Antibody mutations against an Anaeromyxobacter MftR C-terminal domain

The antibody covered a patch of helices and two loop stretches on the MftR C-terminal domain-containing protein from Anaeromyxobacter, a surface that mixed hydrophobic and charged side chains. All structures and binding changes described here were computed, and none was confirmed by measurement.

Target sequence: MLDAVMIGGRELRPAPLTLRGIHALMKAGHVSKLPGYAELPDHEQLVLMVGFVAAALGVEESWLWDNVGVADFDALRRLFEGVLLASRLVGEKPEPGEAVSR

Starting Fv: VH: EVQLVESGGGLVQPGGSLRLSCAASGFTFSDYIMNWVRQAPGKGLEWVSYIWPDGSYIYYADSVKGRFTISRDNAKNSLYLQMNSLRAEDTAVYYCARRDRGDGGLVDIEGFAYWGQGTLVTVSS VL: DIVMTQSPLSLPVTPGEPASISCRSSQSLGPFSPFTYLDWYLQKPGQSPQLLIYLVSKRYSGVPDRFSGSGSGTDFTLKISRVEAEDVGVYYCMQIGRRTTFGQGTRLEIK

Backbone model:
């Protein structure tokens, strides 16, 4: 289910966060912002996305900043979503057509 | 059962002050962003303010900034809105609302599924 | 602030007919996020608002499947496939962000 993406000539695959990755994100102050991700300004959403992807995949943040172009935004978003899914930071909900009718 | 109960509404003169409370129960209050939303009589919904679980981020609508102060006491499971320099246009029903989060997930289920019944504030001479 | 503009503001509907409500944002919602935090609420007469749709298109628990949401970028739509008498009220779209904002509301009435 978690598809690899191509960014900057590299194949990047979603991976779950490890304790080392979580610790790095805590030290950067990113974990405390996750519950209010929706409320963050656009640039802070981007910073968290880059931070989580870097921590989960063991990729340098500076490489992501330098090599993710505008054409790569959809790939980066899918990669971030994949990291969240693999780390169980997003819930699974019934398909909209499977919701209980009232 | 999740419950939110507002209190502290009433009649107040322009320029006066009022403090609203919202008592929360049935959930771990300290895990949630909490909101105040108001509705003037016969008008639409207007978001007023929110406060993050640890109080680290607080934001206000421009219409109330500098006059209203949101706060929380996580030990008492309570949300507050201190309203100063009240104006006639602040007349409204004030709701507290919980910003929801997903089961185990933190970013993919957002919305206000739980609202209090509201408390009426009337600012009039 | 992101301004949310609804149309129509008043929507008389014959029971059993479809209804459609538009919501437009003054700027794109969540361009740097895999999630678009756009909700729809119904406020029935004399009640607190109730959540219908979150994340553009996901129905909240207990919401009938005749309600559906769609859209992207700046343009969003709530559809009711067959309006029932219990659907009467005011519908609001809302975006969650640094400052959360509501649309001005669409009053749905049975004619």
């Amino acid at each position: 289910m978690l598809d690899a993406v191509m960014i900057g000539g590299r194949e990047l695959r979603p991976a779950p966060l490890t304790l080392r990755g979580i610790h790095a994100l805590m030290k950067a102050g990113h974990v405390s912002k996750l519950p209010g991700y929706a409320e963050l300004p656009d640039h802070e959403q981007l910073v968290l996305m880059v931070g989580f992807v870097a921590a989960a995949l063991g990729v340098e943040e500076s490489w992501l900043w330098d090599n993710v172009g505008v054409a790569d935004f959809d790939a980066l978003r899918r990669l971030f979503e994949g990291v969240l899914l693999a780390s169980r930071l997003v819930g699974e909900k019934p398909e909209p057509g499977e919701a209980v009718s009232r | 059962e999740v419950q939110l109960v507002e209190s502290g509404g009433g009649l107040v003169q322009p320029g006066g002050s009022l403090r609203l409370s919202c008592a929360a129960s049935g959930f771990t209050f300290s895990d949630y962003i909490m909101n105040w939303v108001r509705q003037a009589p016969g008008k639409g919904l207007e978001w007023v303010s929110y406060i993050w679980p640890d109080g680290s981020y607080i934001y206000y609508a421009d219409s109330v900034k500098g006059r209203f102060t949101i706060s929380r006491d996580n030990a008492k499971n309570s949300l507050y809105l201190q309203m100063n320099s009240l104006r006639a246009e602040d007349t409204a029903v004030y709701y507290c609302a919980r910003r929801d989060r997903g089961d185990g997930g933190l970013v993919d289920i957002e919305g206000f599924a739980y609202w209090g019944q509201g408390t009426l504030v009337t600012v009039s001479s | 602030d992101i301004v949310m503009t609804q149309s129509p503001l008043s929507l008389p509907v014959t029971p059993g007919e479809p209804a459609s409500i538009s919501c437009r944002s003054s700027q794109s919602l969540g361009p740097f996020s895999p999630f678009t935090y756009l909700d729809w609420y119904l406020q029935k007469p004399g009640q607190s608002p109730q959540l219908l749709i979150y994340l553009v298109s996901k129905r909240y628990s207990g919401v009938p499947d005749r309600f559906s949401g769609s859209g992207s970028g700046t343009d969003f739509t709530l559809k009711i496939s067959r309006v029932e008498a219990e659907d009467v009220g005011v519908y609001y779209c809302m975006q969650i962000g640094r400052r959360t904002t509501f649309g001005q509301g669409t009053r749905l009435e049975i004619k």

Numbering runs sequentially along each chain. Antibody residues carry a VH or VL label, and unlabelled residues are the target's. At the start, several VH side chains surrounded Glu39, CDR-H3 reached Leu34, Leu84 and Leu89, and CDR-L1 lay against Tyr37, Phe73 and Phe80. The parent means the best design at each point.

The first variant combined VH L106N and D108S in CDR-H3 with VL S33N in CDR-L1, and was predicted to bind far better. VH Asn106 kept the leucine's contacts with Leu34 and Leu89. VH Ser108 hydrogen-bonded to the Pro35 backbone, where the aspartate had lacked a steady partner. VL Asn33 traded a contact with Tyr37 for one with Ala38 and a hydrogen bond to Gln45. The new hydrogen bonds plausibly helped, although no mutation was tested alone. All three were carried forward.

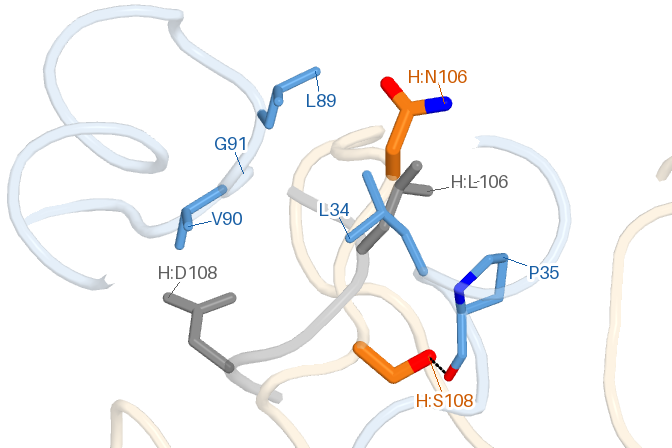
VH L106N and D108S, with old side chains in gray, new ones in orange and target residues, including Leu34, Pro35 and Leu89, in blue. The close-ups each come from a single predicted structure, whose polar contacts are dashed; the text follows the consensus of the predictions, so the two can differ.

With VH G105P in CDR-H3, computed binding went up. The glycine had only grazed Leu89 through Gly91, whereas the proline rested against Val31. Next door, VH Asn106 gained Val90 but lost Leu34 and its backbone hydrogen bond to Leu89. Proline may have helped by adding nonpolar surface while stiffening the loop. This became the parent.

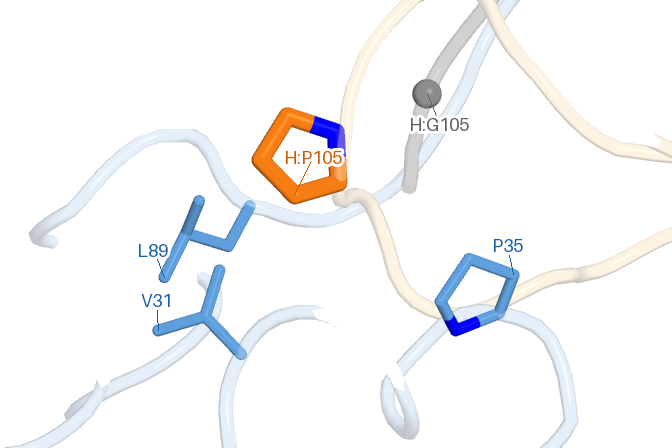
VH G105P near Val31, Pro35 and Leu89, with the old binder overlaid on the new pose.

VH P105L, at the same position, was predicted to bind worse. Leucine still met Val31 and also reached Leu89, but VH Val107 lost Leu84. That suggested the proline's hold on loop shape mattered more than extra hydrophobic reach, and the proline stayed.

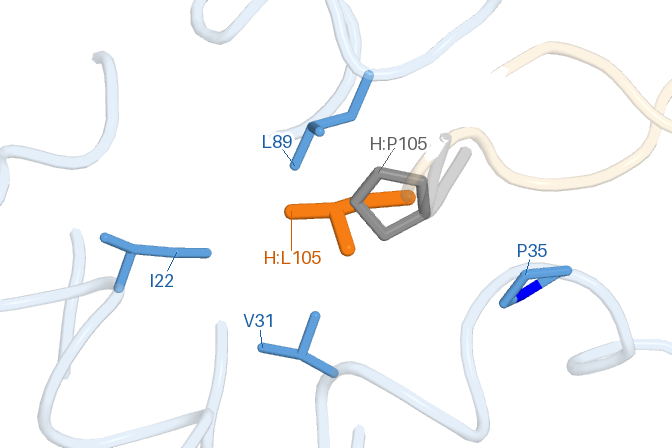
VH P105L near Ile22, Val31, Pro35 and Leu89.

VL I96L in CDR-L3 left computed binding about the same. Isoleucine had leaned on Glu39, while its isomer only brushed Ala38 and Glu39. A new backbone hydrogen bond from VL Arg98 to Ala38 may have compensated. The parent was kept.

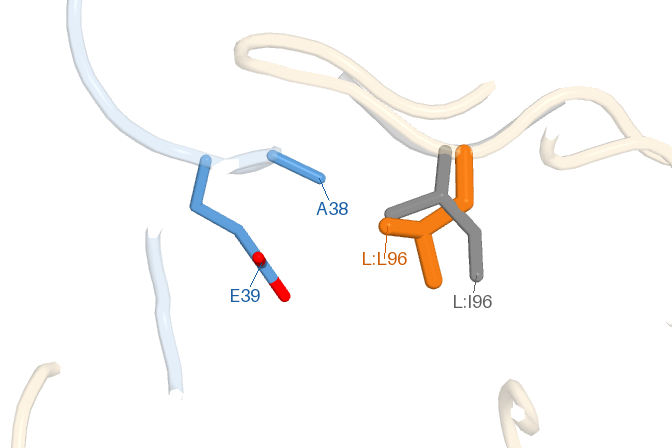
VL I96L beside Ala38 and Glu39.

When VH R98K and N106W were combined with VL S61Y, computed binding fell sharply. Neither side chain at VH 98 had a steady target contact, and VH Trp106 touched Leu89, Val90 and Gly91 as the asparagine had. In CDR-L2, VL Tyr61 replaced the serine's hydrogen bond to Glu95 with a contact to Pro96. These changes did not readily explain so large a drop, and the variant was discarded.

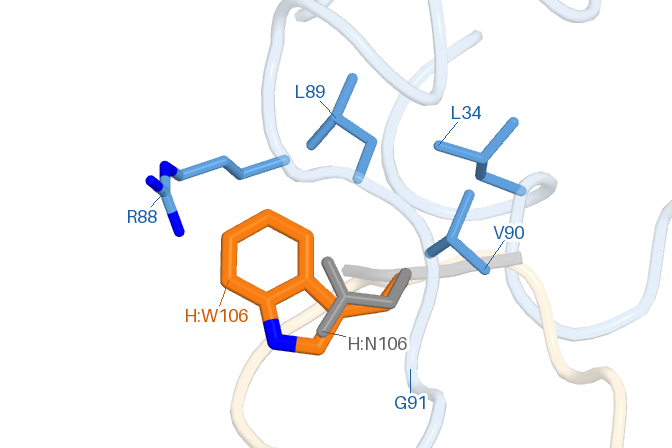
VH N106W with Leu34 and Arg88 through Gly91.

VH S108I with VL N33D was predicted to bind far worse and was dropped. The variant could not be placed reliably on the target, so its contacts were unknown. Isoleucine lacked the hydroxyl that had bonded to the Pro35 backbone, and aspartate put a negative charge where a neutral amide had bonded to Gln45. Either could have been costly.

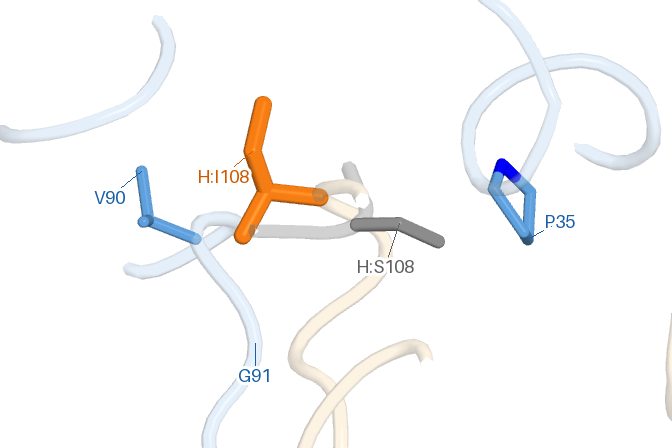
VH S108I overlaid on the parent's pose, near Pro35, Val90 and Gly91.

Pairing VL P34N with VL R98W sent computed binding far down, leaving no trustworthy bound model. In the parent, which was retained, VL Pro34 nestled among Tyr37, Phe80, Glu81 and Leu84, and VL Arg98 lay against Pro41. A polar amide probably suited the proline's largely hydrophobic site poorly, though the bulky tryptophan could also have been responsible.

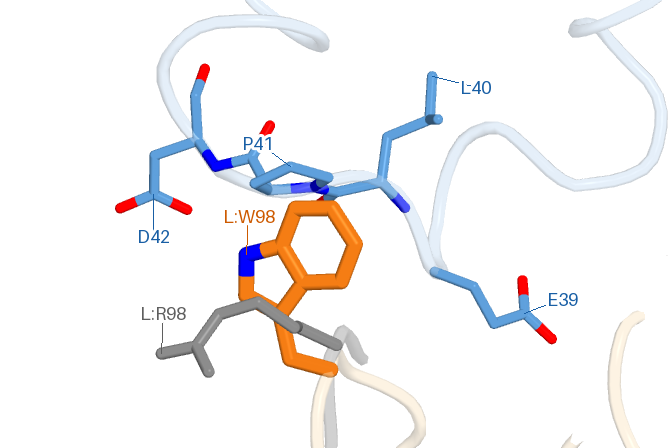
VL R98W overlaid on the parent's pose, beside Glu39 through Asp42.

A variant carrying VH Y50R, VH Y114L and VL Y37W was predicted to bind about as well as the parent. VH Arg50 in CDR-H2 still touched Glu39, but lost the tyrosine's hydrogen bond to its backbone and formed no salt bridge. VH Leu114 gave up a marginal contact with Pro96. VL Trp37 kept Ala38 and extended its larger ring to the target's Tyr37. Gains and losses may have cancelled, and none of the mutations was kept.

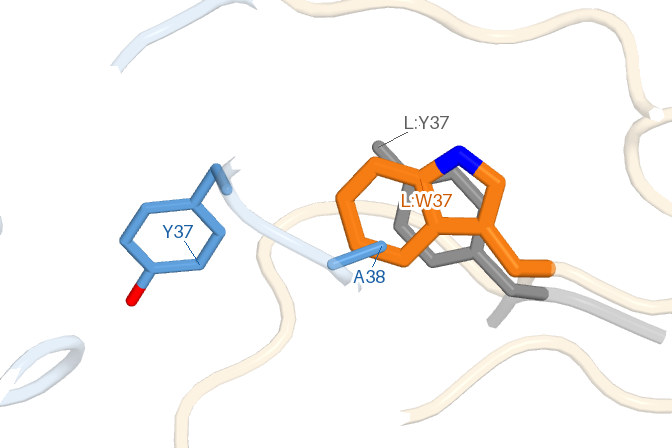
VL Y37W beside the target's Tyr37 and Ala38.

For VH W52N with V107Y, predicted binding was far worse, and no dependable pose emerged. VH Trp52 in CDR-H2 had spanned Lys33, Gly36, Glu39 and Leu40, an area asparagine could hardly cover. VH Val107 had sat among Leu34, Leu84 and Val90, its backbone hydrogen-bonded to Leu89 and Gly91, and tyrosine may have been too large there. The two effects could not be separated, and the parent stood.

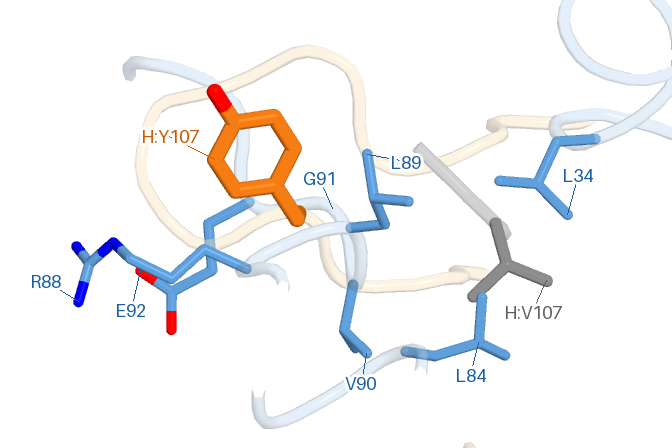
VH V107Y overlaid on the parent's pose, among Leu34, Leu84 and Arg88 through Glu92.

With VH N106T and V107I, the antibody was predicted to bind better. VH Thr106 touched the same three loop residues as the asparagine. VH Ile107 preserved the valine's contacts and backbone hydrogen bonds and also reached Tyr37. Its extra carbon may have filled the hydrophobic site more fully, while the beta-branched threonine may have favored an extended backbone. Both passed into the new parent.

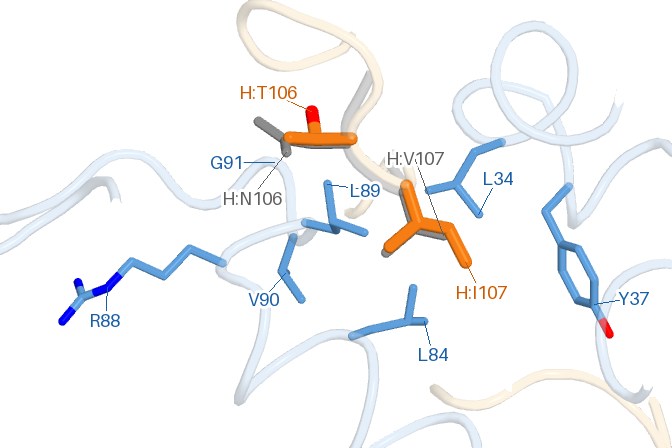
VH N106T and V107I with Leu34, Tyr37, Leu84 and Arg88 through Gly91.

VH R99L in CDR-H3 lowered computed binding greatly and was rejected. The arginine had lain against Glu39 and formed a salt bridge with it. The variant's placement was uncertain, but the likely cost was leaving that carboxylate without its positive partner.

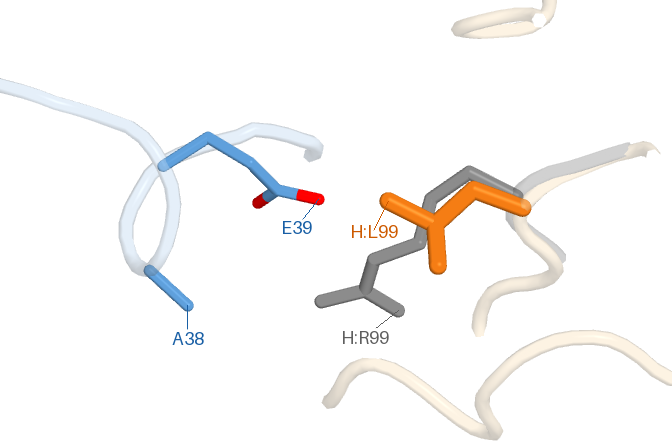
VH R99L overlaid on the parent's pose, near Ala38 and Glu39.

VL G97L in CDR-L3 was predicted to bind far worse, with no reliable bound structure. The glycine had only skimmed Ala38 and Glu39, so lost contacts explained little. The site may have lacked room for a side chain or required backbone angles that favor glycine, which was retained.

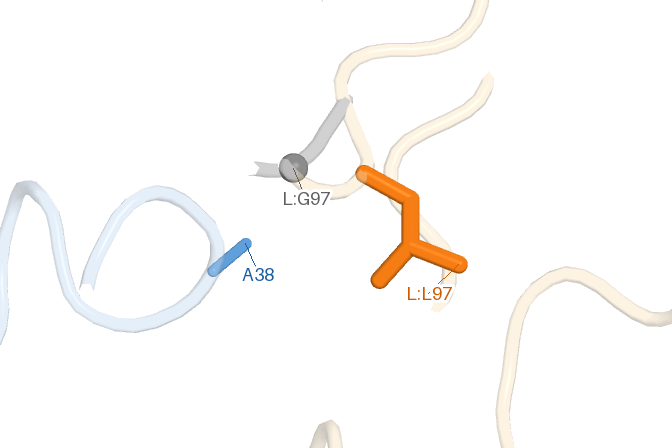
VL G97L beside Ala38.

VH T106R together with VL P31L made no appreciable difference to computed binding. VH Arg106 kept the threonine's contacts and added a hydrogen bond to the Arg88 backbone. In CDR-L1, where proline had just brushed Arg77, VL Leu31 made a backbone hydrogen bond to it and touched Phe73. Greater flexibility perhaps offset the added contacts, and the parent was unchanged.

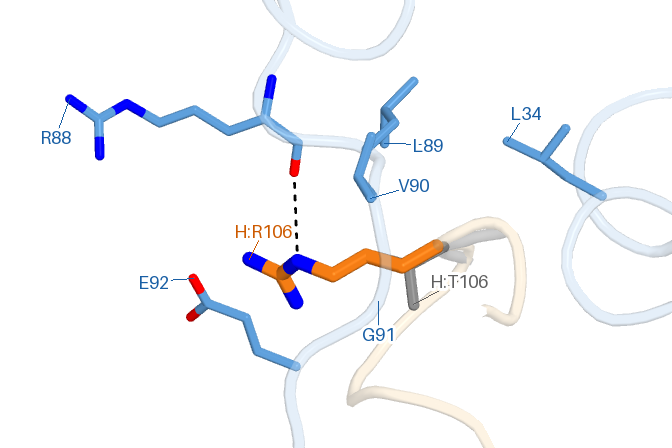
VH T106R with Leu34 and Arg88 through Glu92.

Under VL I96N, computed binding went down. Isoleucine had by then only lightly touched Ala38 and Glu39, whereas asparagine hydrogen-bonded to Glu39. VL Arg98 also exchanged its Pro41 contact for a salt bridge with Asp42. These polar interactions may not have repaid the cost of shedding water, consistent with nonpolar leucine having been tolerated here. Isoleucine stayed.

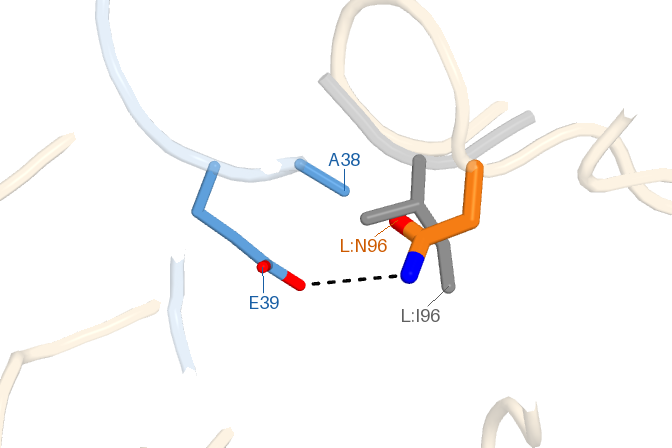
VL I96N beside Ala38 and Glu39.

VL G97T gave a large fall in computed binding and was not kept. No credible pose showed what replaced the glycine's faint contacts with Ala38 and Glu39. Since a smaller, polar side chain fared as leucine had, a constraint of space or backbone shape seemed more likely.

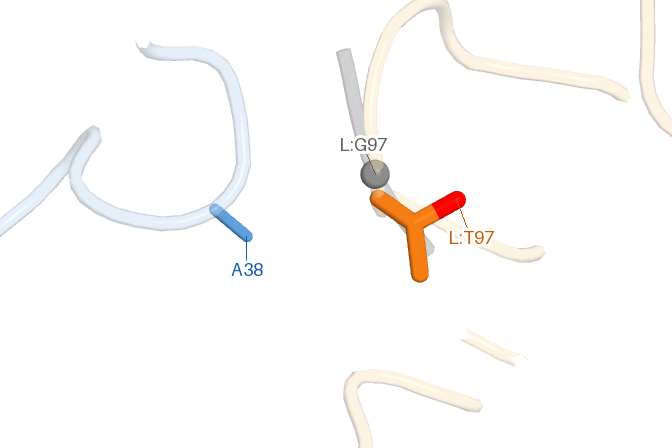
VL G97T beside Ala38.

The combination of VH I107A, VH I109M and VL N33P was predicted to bind far worse. VH Ala107 kept the backbone hydrogen bonds but lost Leu34, Tyr37, Leu84 and Val90. VH Met109 touched Val90 and Gly91 instead of Gly91 and Glu92. VL Pro33 lost the hydrogen bond to Gln45, and neighboring VL Phe32 lost Leu46. The emptied hydrophobic site and the disturbed CDR-L1 were both plausible causes, and the variant was set aside.

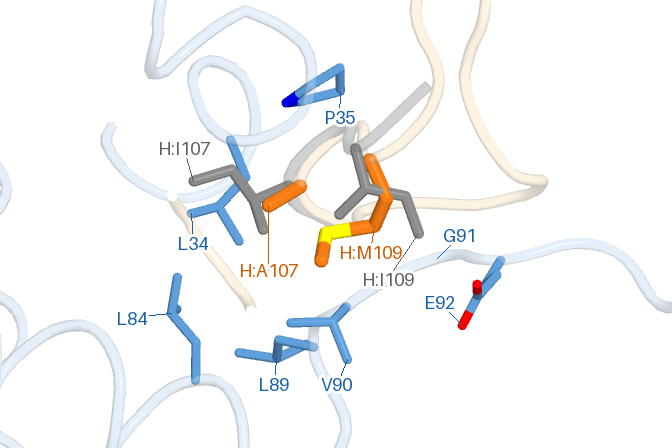
VH I107A and I109M with Leu34, Pro35, Leu84 and Leu89 through Glu92.

The best design overall carried VH G105P, L106T, V107I and D108S plus VL S33N. It had a confidently modelled interface and was predicted to bind far better than the starting antibody.

Final Fv: VH: EVQLVESGGGLVQPGGSLRLSCAASGFTFSDYIMNWVRQAPGKGLEWVSYIWPDGSYIYYADSVKGRFTISRDNAKNSLYLQMNSLRAEDTAVYYCARRDRGDGPTISIEGFAYWGQGTLVTVSS VL: DIVMTQSPLSLPVTPGEPASISCRSSQSLGPFNPFTYLDWYLQKPGQSPQLLIYLVSKRYSGVPDRFSGSGSGTDFTLKISRVEAEDVGVYYCMQIGRRTTFGQGTRLEIK

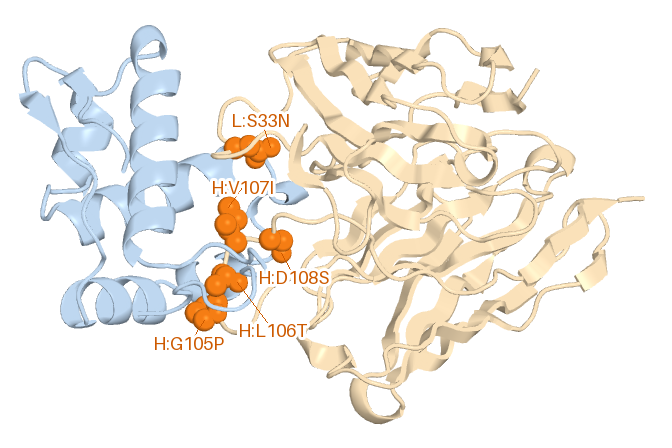
The whole final complex, with the target in pale blue, the binder in pale orange and side chains that differ from the start as orange spheres.

Around Glu39, the predictions favored a positive partner at VH Arg99, flanked by the aromatic VH Trp52 and Tyr50, with a nonpolar residue at VL 96 and glycine at VL 97. In CDR-H3 they favored proline at VH 105 and a medium-sized aliphatic residue at VH 107, filling the site between Leu34, Tyr37, Leu84 and Val90 while its backbone paired with Leu89 and Gly91. VH 106 appeared more permissive. The best design also had small hydrogen-bonding side chains at VH 108 and VL 33, facing Pro35 and Gln45, and hydrophobic VL Phe32 and Pro34 against the helices.

The clearest things to avoid, according to the predictions, were removing the Glu39 salt bridge, adding a side chain at VL 97, making VL 96 polar and swapping VH Pro105 for leucine. Less certainly, because those mutations came in groups, they disfavored shrinking or greatly enlarging VH 107, putting polar residues at VH 52 or VL 34, and giving up the hydrogen bonds to Pro35 and Gln45.